# A nanobody against an HPt domain

The target is an HPt domain-containing protein from Thermodesulfobacteriota, and the sequence used here may be a single domain of it. The site is a helical surface that mixes leucines and acidic side chains with small residues such as serine and glycine.

Target sequence: MADLQWNRDFALEQTGGDEELLEELLELFTISSAGDLEELKAAVAAEDPEEVIKAAHSIKGASASLGIEAIRELALAMEEDARQGSIGVARSRLAELEDLLALVQRI

Starting nanobody (VHH): QVQLQESGGGLVQAGGSLRLSCAASGFTSDDYVDGWYRQAPGKEREFVAWIIDSRYILYADSVKGRFTISRDNAKNTVYLQMNSLKPEDTAVYYCARLEFRDEGLDLYWGQGTQVTVSS

Backbone model:
């Protein structure tokens, strides 16, 4: 079963201990990452490494900021592979990313 | 040096409209979210609206249908159009920018602009 490896204490620290703000930021992450996921799917279908880099970088930054380690690691792998001109990691692990993003909605 | 600068506050009659602006300068990240919060006397700061890339928008329930957030990317400025204003909308309104970074996040606040709605 997929595990987010979420560091809640780290995420809460980013808000200065504000629980309500943390909940709002997680909702914003869900909305923002859904948009990035659609861009990533289009980039993979177009076989466009530059667009994979853009979408993966955005997901990586947002997940890192909120301590969502599993998503950060996956996005980083997609970004690094795309910087070498390959969309192989993005293509093969897109479904895993989608599953992890769906799990954020439950936390 | 980064800066968020609000303008457009003032005194308005109930039922009136007001448009707030927030100009951002000195920021270098492309990965951010802009928004508005407000704080009435004696109350905690309250979320009003967030906007991501001019596409994704989230409003507090108390302002839905009356307030509209928008962004002019060329001017690096976010706006809050407030219609059908009520006395309970009286507050200091704060512009906010949240930047996502590899090692965390930064949350920046403007100095605030007073909105007073008279009955």
């Amino acid at each position: 079963m997929a595990d987010l490896q979420w560091n809640r204490d780290f995420a809460l620290e980013q808000t200065g201990g504000d629980e309500e703000l943390l909940e709002e930021l997680l909702e914003l992450f869900t909305i923002s990452s859904a948009g990035d996921l659609e861009e990533l799917k289009a980039a993979v279908a177009a076989e466009d490494p530059e667009e994979v880099i853009k979408a993966a970088h955005s997901i990586k930054g947002a997940s890192a900021s909120l301590g969502i380690e599993a998503i950060r690691e996956l996005a980083l792998a997609m970004e690094e592979d795309a910087r070498q001109g390959s969309i192989g990691v993005a293509r093969s692990r897109l479904a895993e990313l989608e599953d992890l993003l769906a799990l954020v909605q439950r936390i | 040096q980064v800066q968020l600068q609000e303008s457009g506050g003032g005194l308005v009659q109930a039922g009136g409209s007001l448009r707030l602006s927030c100009a951002a300068s000195g920021f270098t990240s492309d990965d951010y979210v802009d928004g508005w919060y407000r704080q009435a006397p004696g109350k905690e700061r309250e979320f009003v609206a967030w906007i991501i890339d001019s596409r994704y928008i989230l409003y507090a329930d108390s302002v839905k249908g009356r307030f509209t957030i928008s962004r002019d990317n060329a001017k690096n400025t976010v706006y809050l159009q407030m219609n059908s204003l009520k006395p309970e909308d009286t507050a200091v309104y704060y512009c906010a920018r949240l930047e996502f970074r590899d090692e965390g996040l930064d949350l920046y606040w403007g100095q605030g602009t007073q909105v007073t709605v008279s009955s």

Residues are numbered sequentially along each chain, not by an antibody scheme. All structures and binding effects here are computed predictions rather than experimental observations. The starting nanobody cannot be placed reliably on the target, and each design makes one edit to the running best.

## The flanks of CDR3

L105V, in the binder's CDR3, ranks worse than the start. Neither version has a dependable pose, so contacts cannot explain the result. Leu105 stays.

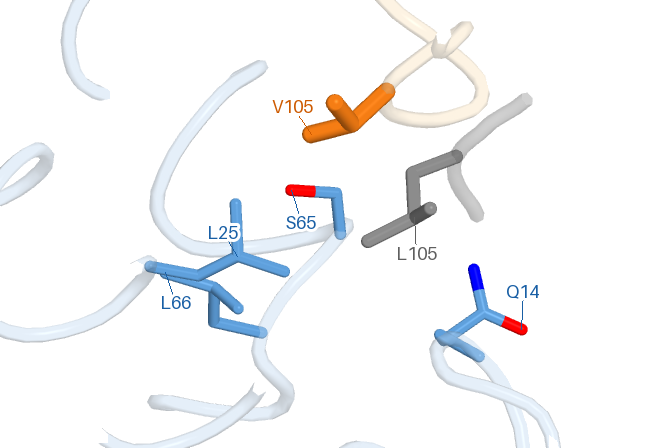
L105V, with the old side chain in gray, the new one in orange, and target Gln14, Leu25, Ser65 and Leu66 in blue. Each close-up shows one of several predicted models, with close polar atoms joined by dashes; only those that persist from model to model count as bonds in the text.

L98I, near the start of CDR3, is predicted to improve binding and becomes the running best. The nanobody now takes a defined pose, with Ile98 against target Leu25. Isoleucine is as large as leucine but branches closer to the backbone, which may suit this hydrophobic contact or steady the base of the loop.

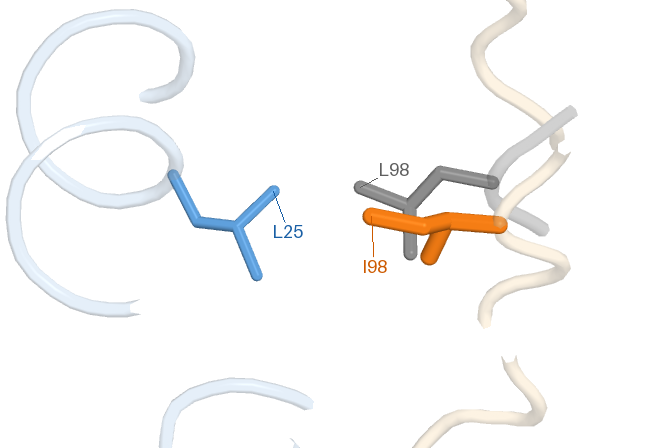
L98I beside target Leu25.

With L105F, computed binding goes down, and the edit is dropped. In the running best, binder Leu105 rests on target Gln14 and makes a backbone hydrogen bond to it. With phenylalanine the pose becomes uncertain, perhaps because a rigid ring fits poorly here.

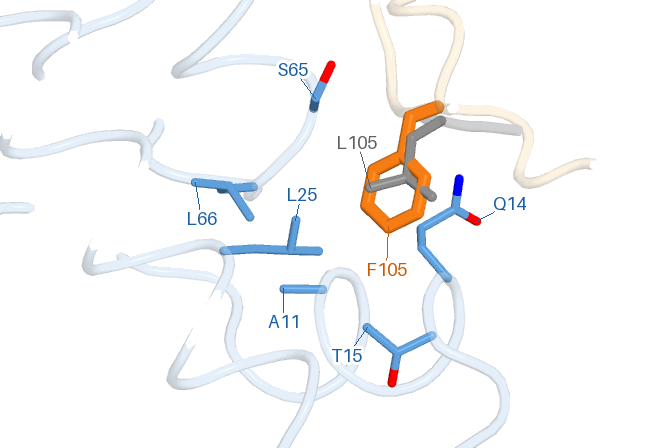
L105F with target Gln14, Thr15, Leu25, Ser65 and Leu66.

## CDR2 along the target helix

The I52Y design, edited in CDR2, ranks better and is carried forward. Ile52 contacts target Leu28, while Tyr52 keeps that contact, reaches Ser32 and hydrogen bonds to Ser58. Elsewhere, binder Trp50 gains packing on target Leu21, and binder Leu58 on target Glu24. A larger ring with a polar tip plausibly suits this mix of leucine and serines.

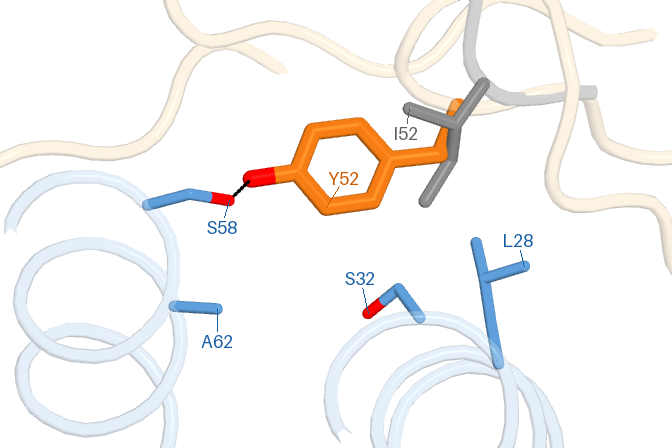
I52Y with target Leu28, Ser32, Ser58 and Ala62.

Y56K, also in CDR2, is predicted to impair binding severely. Tyr56 lies across target Ile31, Ser32 and Gly35 and hydrogen bonds to Asp36, whereas the lysine design finds no reliable placement. Glycine leaves a flat patch on a helix, and a flexible charged chain probably covers it less well than a ring. Tyr56 is kept.

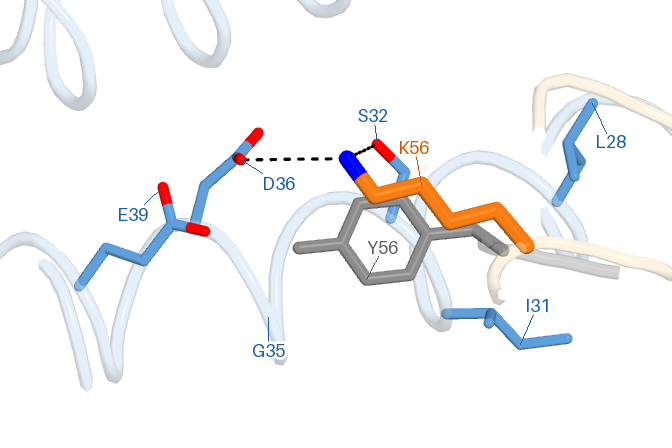
Y56K with target Ile31, Ser32, Gly35, Asp36 and Glu39.

## CDR3 and CDR1 near target Gln14 and Gly61

L105M leaves computed binding about unchanged, so the running best keeps leucine. At this stage, binder Leu105 packs only against target Gln14. Methionine retains that contact, adds a backbone hydrogen bond to Gln14, and extends to Leu25, Ser65 and Leu66. Its flexible chain seems to fit, but the extra contacts bring no predicted gain.

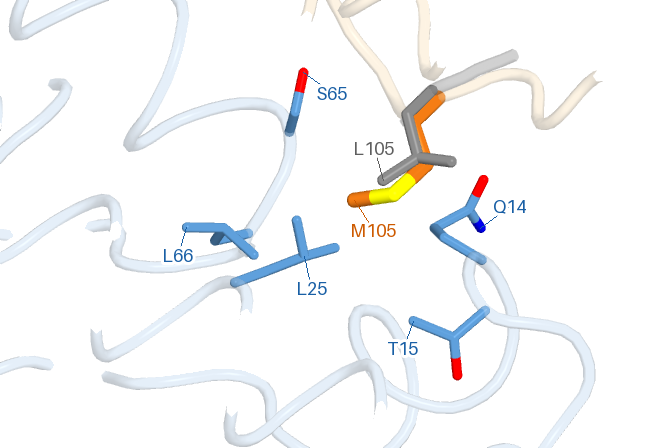
L105M with target Gln14, Leu25, Ser65 and Leu66.

L105Y ranks far worse and is set aside. Leucine's contact with target Gln14 gives way to an unresolved pose. Together with the phenylalanine result, this suggests that the position accommodates aromatic rings poorly.

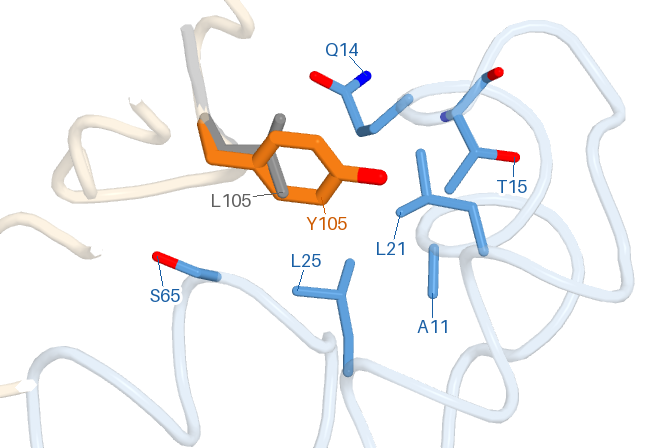
L105Y with target Gln14, Thr15, Leu21 and Leu25.

In CDR1, D31W is predicted to destabilize the complex. Asp31 only grazes target Gly61 and Ala62, while tryptophan sits against Gly61. The closer contact does not account for the decline, and Asp31 remains.

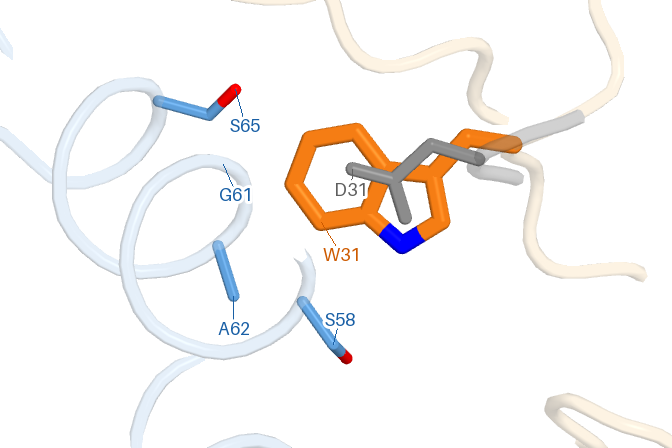
D31W with target Ser58, Gly61, Ala62 and Ser65.

## CDR2 and the target's acidic residues

Computed binding falls sharply with L58R in CDR2, so leucine stays. Leu58 packs against target Glu24 and Glu27, but arginine engages only Glu27, adding a salt bridge. Binder Trp50 trades target Leu21 for Ile31, framework Tyr37 loses its hydrogen bond to target Glu24, and binder Tyr56 leaves target Gly35. The new charge pair appears to come at the expense of the surrounding fit.

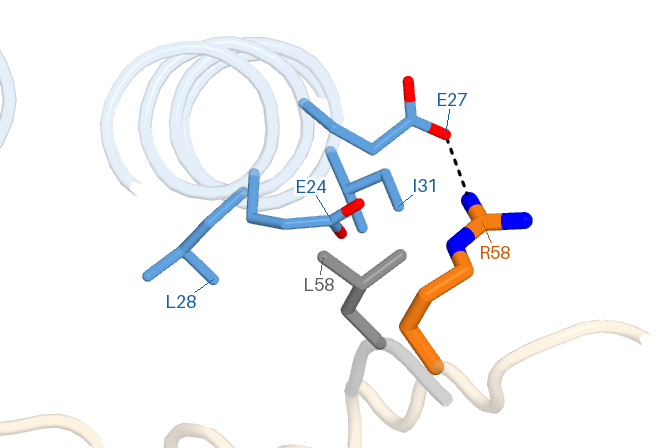
L58R with target Glu24, Glu27, Leu28 and Ile31.

Y56W is predicted to destabilize the complex greatly and is not kept. Tryptophan still covers target Gly35, but lacks tyrosine's packing on Ile31 and Ser32 and its hydrogen bond to Asp36. Binder Tyr52 and Leu58 also lose target Leu28 and Glu24, respectively, although binder Leu107 gains target Leu21. Aromatic character alone seems insufficient here.

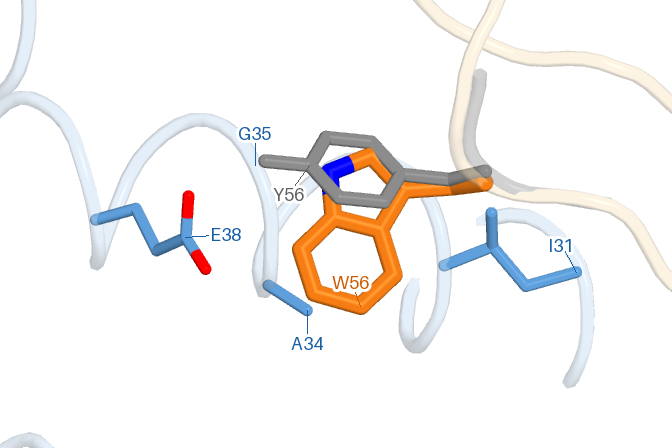
Y56W, with the old binder laid onto the new pose, beside target Ile31, Ala34, Gly35 and Glu38.

## CDR3 around target Ser65

The R101T design ranks worse, and Arg101 is retained. This CDR3 arginine makes a backbone hydrogen bond to target Ser65, which threonine merely brushes. Binder Trp50 also loses its packing on target Leu28. A side chain can influence a backbone bond through loop shape, which the β-branched threonine may alter.

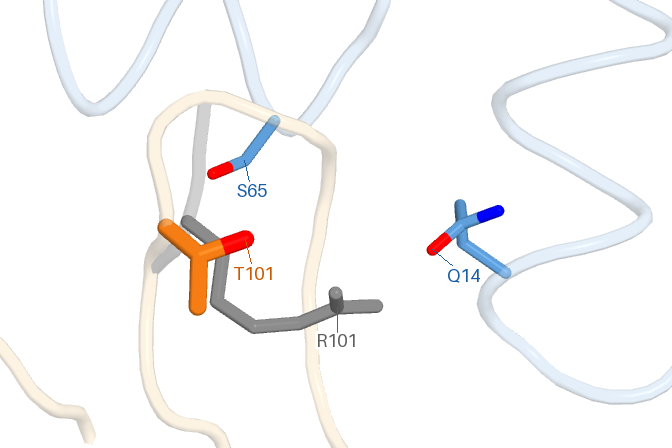
R101T with target Gln14 and Ser65.

With F100L, one position earlier, computed binding goes up, giving a new running best. Phe100 contacts target Ala62 and Ser65, and leucine keeps only Ser65. However, binder Trp50 gains a hydrogen bond to target Glu24, so the smaller side chain may let the rest of the interface settle more favorably.

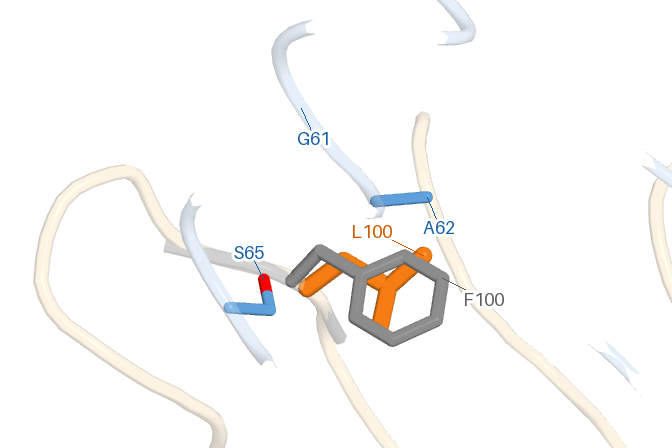
F100L with target Gly61, Ala62 and Ser65.

## Across the CDR2 and CDR3 surface

Y56H ranks far worse and is discarded. Tyrosine's contacts with target Ile31, Ser32, Gly35 and Asp36 are replaced by a pose too uncertain to interpret. Histidine's shorter ring may be unable to cover the helix and reach Asp36 at once.

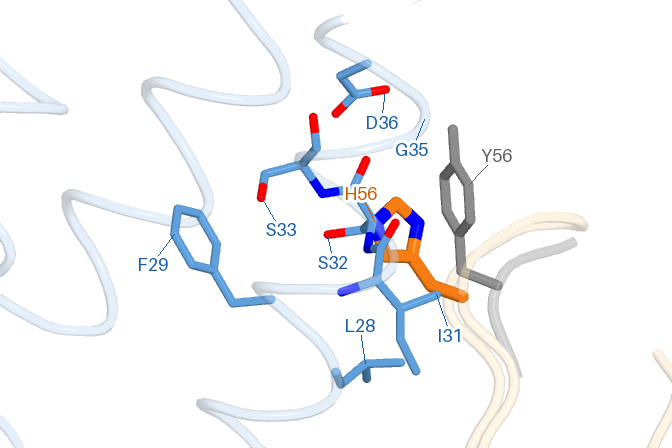
Y56H, with the variant laid onto the earlier design's pose, beside target Ile31, Ser32, Gly35 and Asp36.

E103Y, in CDR3, ranks about level with the running best and is not adopted. Glu103 skims target Phe10 and Gln14, and tyrosine is similarly peripheral at Phe10 and Ala64. Binder Arg101 and Gly104 lose their backbone hydrogen bonds to target Ser65, and the contacts do not show why this carries no clear cost.

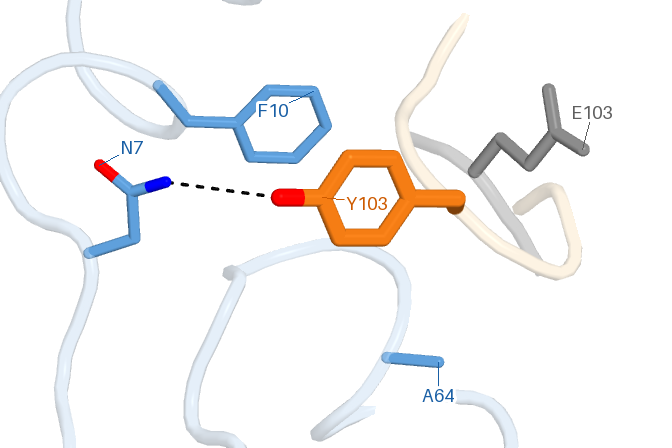
E103Y with target Asn7, Phe10 and Ala64.

Near the end of CDR3, L107W is predicted to impair binding heavily, so Leu107 stays. Leucine makes only glancing contact with target Leu21, yet the tryptophan design has no trustworthy pose. The bulky ring may crowd the interface or reshape the loop, since a light contact need not mean spare room.

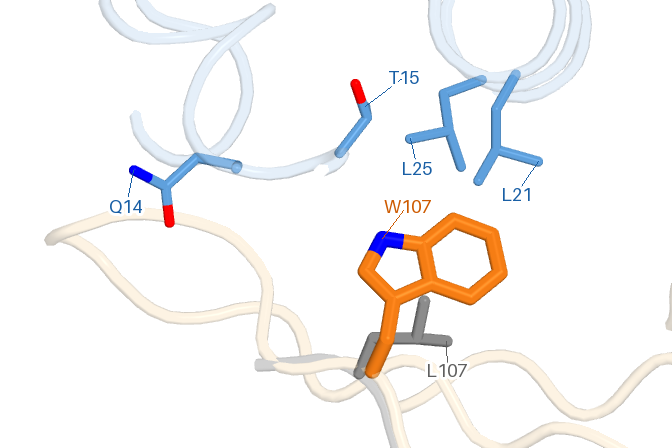
L107W with target Gln14, Thr15, Leu21 and Leu25.

Y56R sends computed binding steeply down and is rejected. Tyrosine packs along the target helix and bonds to Asp36, while the arginine design cannot be placed with confidence. As with lysine, a positive charge seems a poor substitute for the ring and hydroxyl, despite the acidic residues nearby.

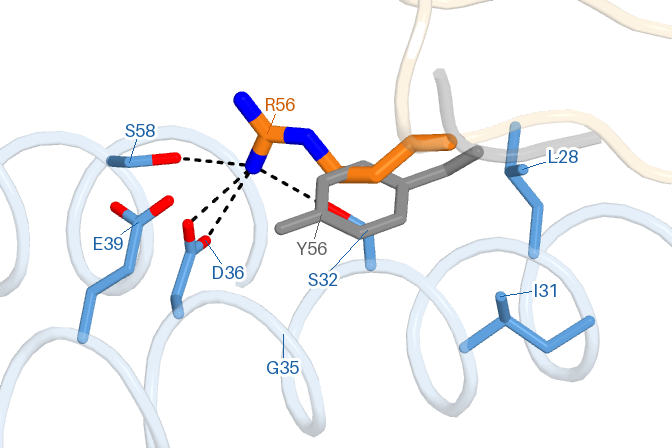
Y56R with target Ile31, Ser32, Gly35, Asp36 and Glu39.

The CDR2 edit W50K ranks far worse, leaving Trp50 in place. Tryptophan packs against target Leu21 and Leu28 and hydrogen bonds to Glu24. The lysine design takes a different pose, with Lys50 bonding to target Gln14 and Ser65 and resting against Ser65. This suggests that the indole, with its broad nonpolar face and hydrogen bond donor, helps set the nanobody's orientation.

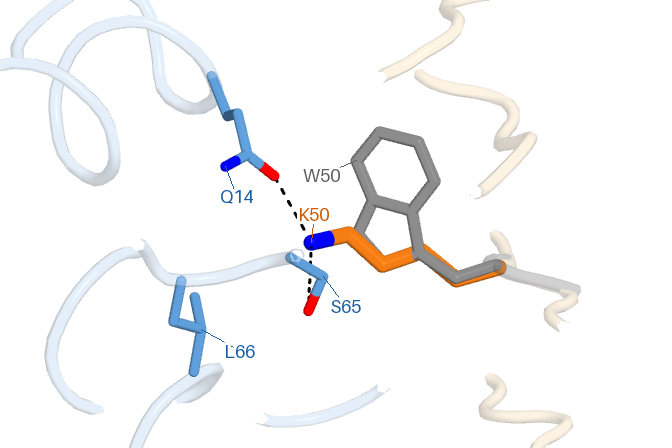
W50K, with the old binder laid onto the new pose, beside target Gln14, Ser65 and Leu66.

Back in CDR3, L100I is predicted to destabilize the complex and is not carried forward. Leu100 packs against target Ser65, whereas isoleucine only grazes Gly61 and Ser65. Binder Leu105 gains a backbone hydrogen bond to target Gln14 and packing on Ser65, but binder Arg101 and Gly104 lose their backbone bonds to Ser65. Similar bond losses are tolerated in E103Y, so the poorer side-chain fit may matter more.

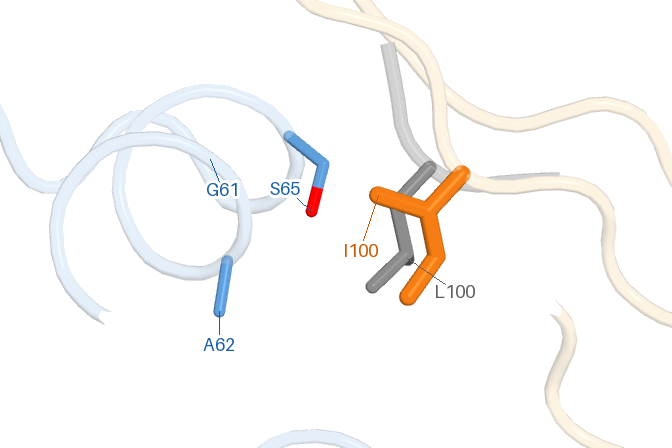
L100I with target Gly61, Ala62 and Ser65.

G104R lowers computed binding, and glycine stays. Binder Gly104 makes a backbone hydrogen bond to target Ser65, while arginine scarcely reaches Gln14 and Ser65. Binder Leu100 loses its Ser65 packing too. Glycine may permit a close approach of CDR3 that a long side chain hinders.

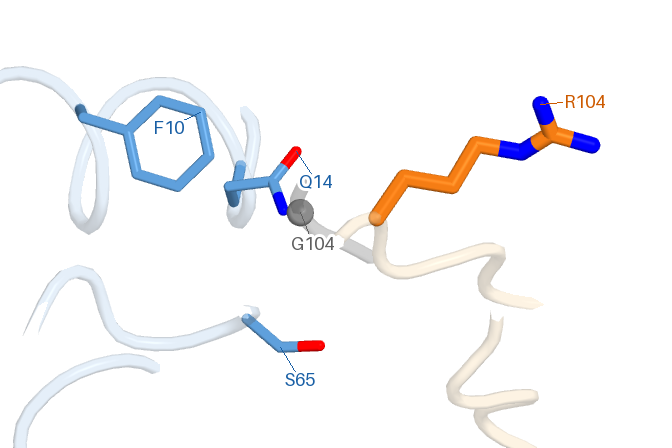
G104R with target Phe10, Gln14 and Ser65.

## The whole interface

The overall best design carries L98I, I52Y and F100L. It ranks far better than the start, and its interface is predicted with moderate confidence.

Final sequence: QVQLQESGGGLVQAGGSLRLSCAASGFTSDDYVDGWYRQAPGKEREFVAWIYDSRYILYADSVKGRFTISRDNAKNTVYLQMNSLKPEDTAVYYCARIELRDEGLDLYWGQGTQVTVSS

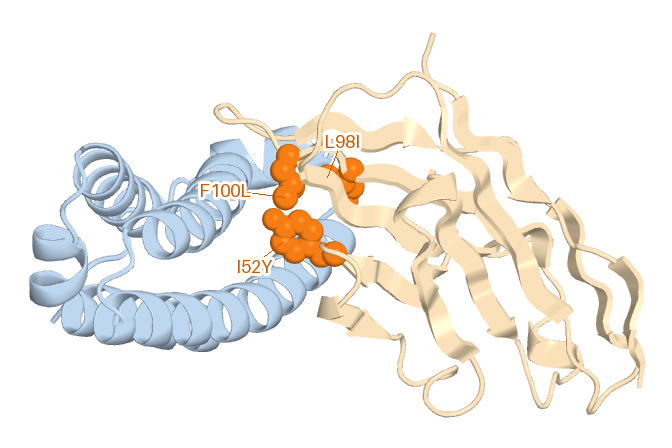
The final complex, with the target in pale blue, the binder in pale orange, and the side chains changed by I52Y, L98I and F100L as orange spheres.

The predictions favor an aromatic CDR2 laid along the target from Leu21 to Glu39. Binder Trp50 covers target Leu21 and Leu28 and bonds to Glu24. Binder Tyr52 covers target Leu28 and Ser32, although its earlier bond to Ser58 is absent from the final model. Binder position 56 strongly prefers tyrosine, which spans target Ile31, Ser32 and Gly35 and bonds to Asp36, over lysine, arginine, histidine or tryptophan. At binder position 58, leucine is favored over arginine even beside two glutamates.

Several untested binder residues surround this core. Val33 meets target Leu28, framework Tyr37 and Phe47 meet target Glu24, and Arg55 forms salt bridges with target Asp36 and Glu39.

In CDR3, the predictions favor medium-sized aliphatic side chains of particular shapes: isoleucine at 98 against target Leu25, leucine at 100 against target Ser65, and leucine or methionine at 105 against target Gln14. They also favor keeping binder Arg101 and Gly104, which make backbone hydrogen bonds to target Ser65.

The edits they disfavor on the binder are tryptophan at 31 or 107, aromatic rings at 100 or 105, β-branching at 100, 101 or 105, and positive charge at 50, 56, 58 or 104. On this acidic and hydrophobic surface, a fit that preserves the neighboring contacts appears to count for more than an added local contact or charge pair.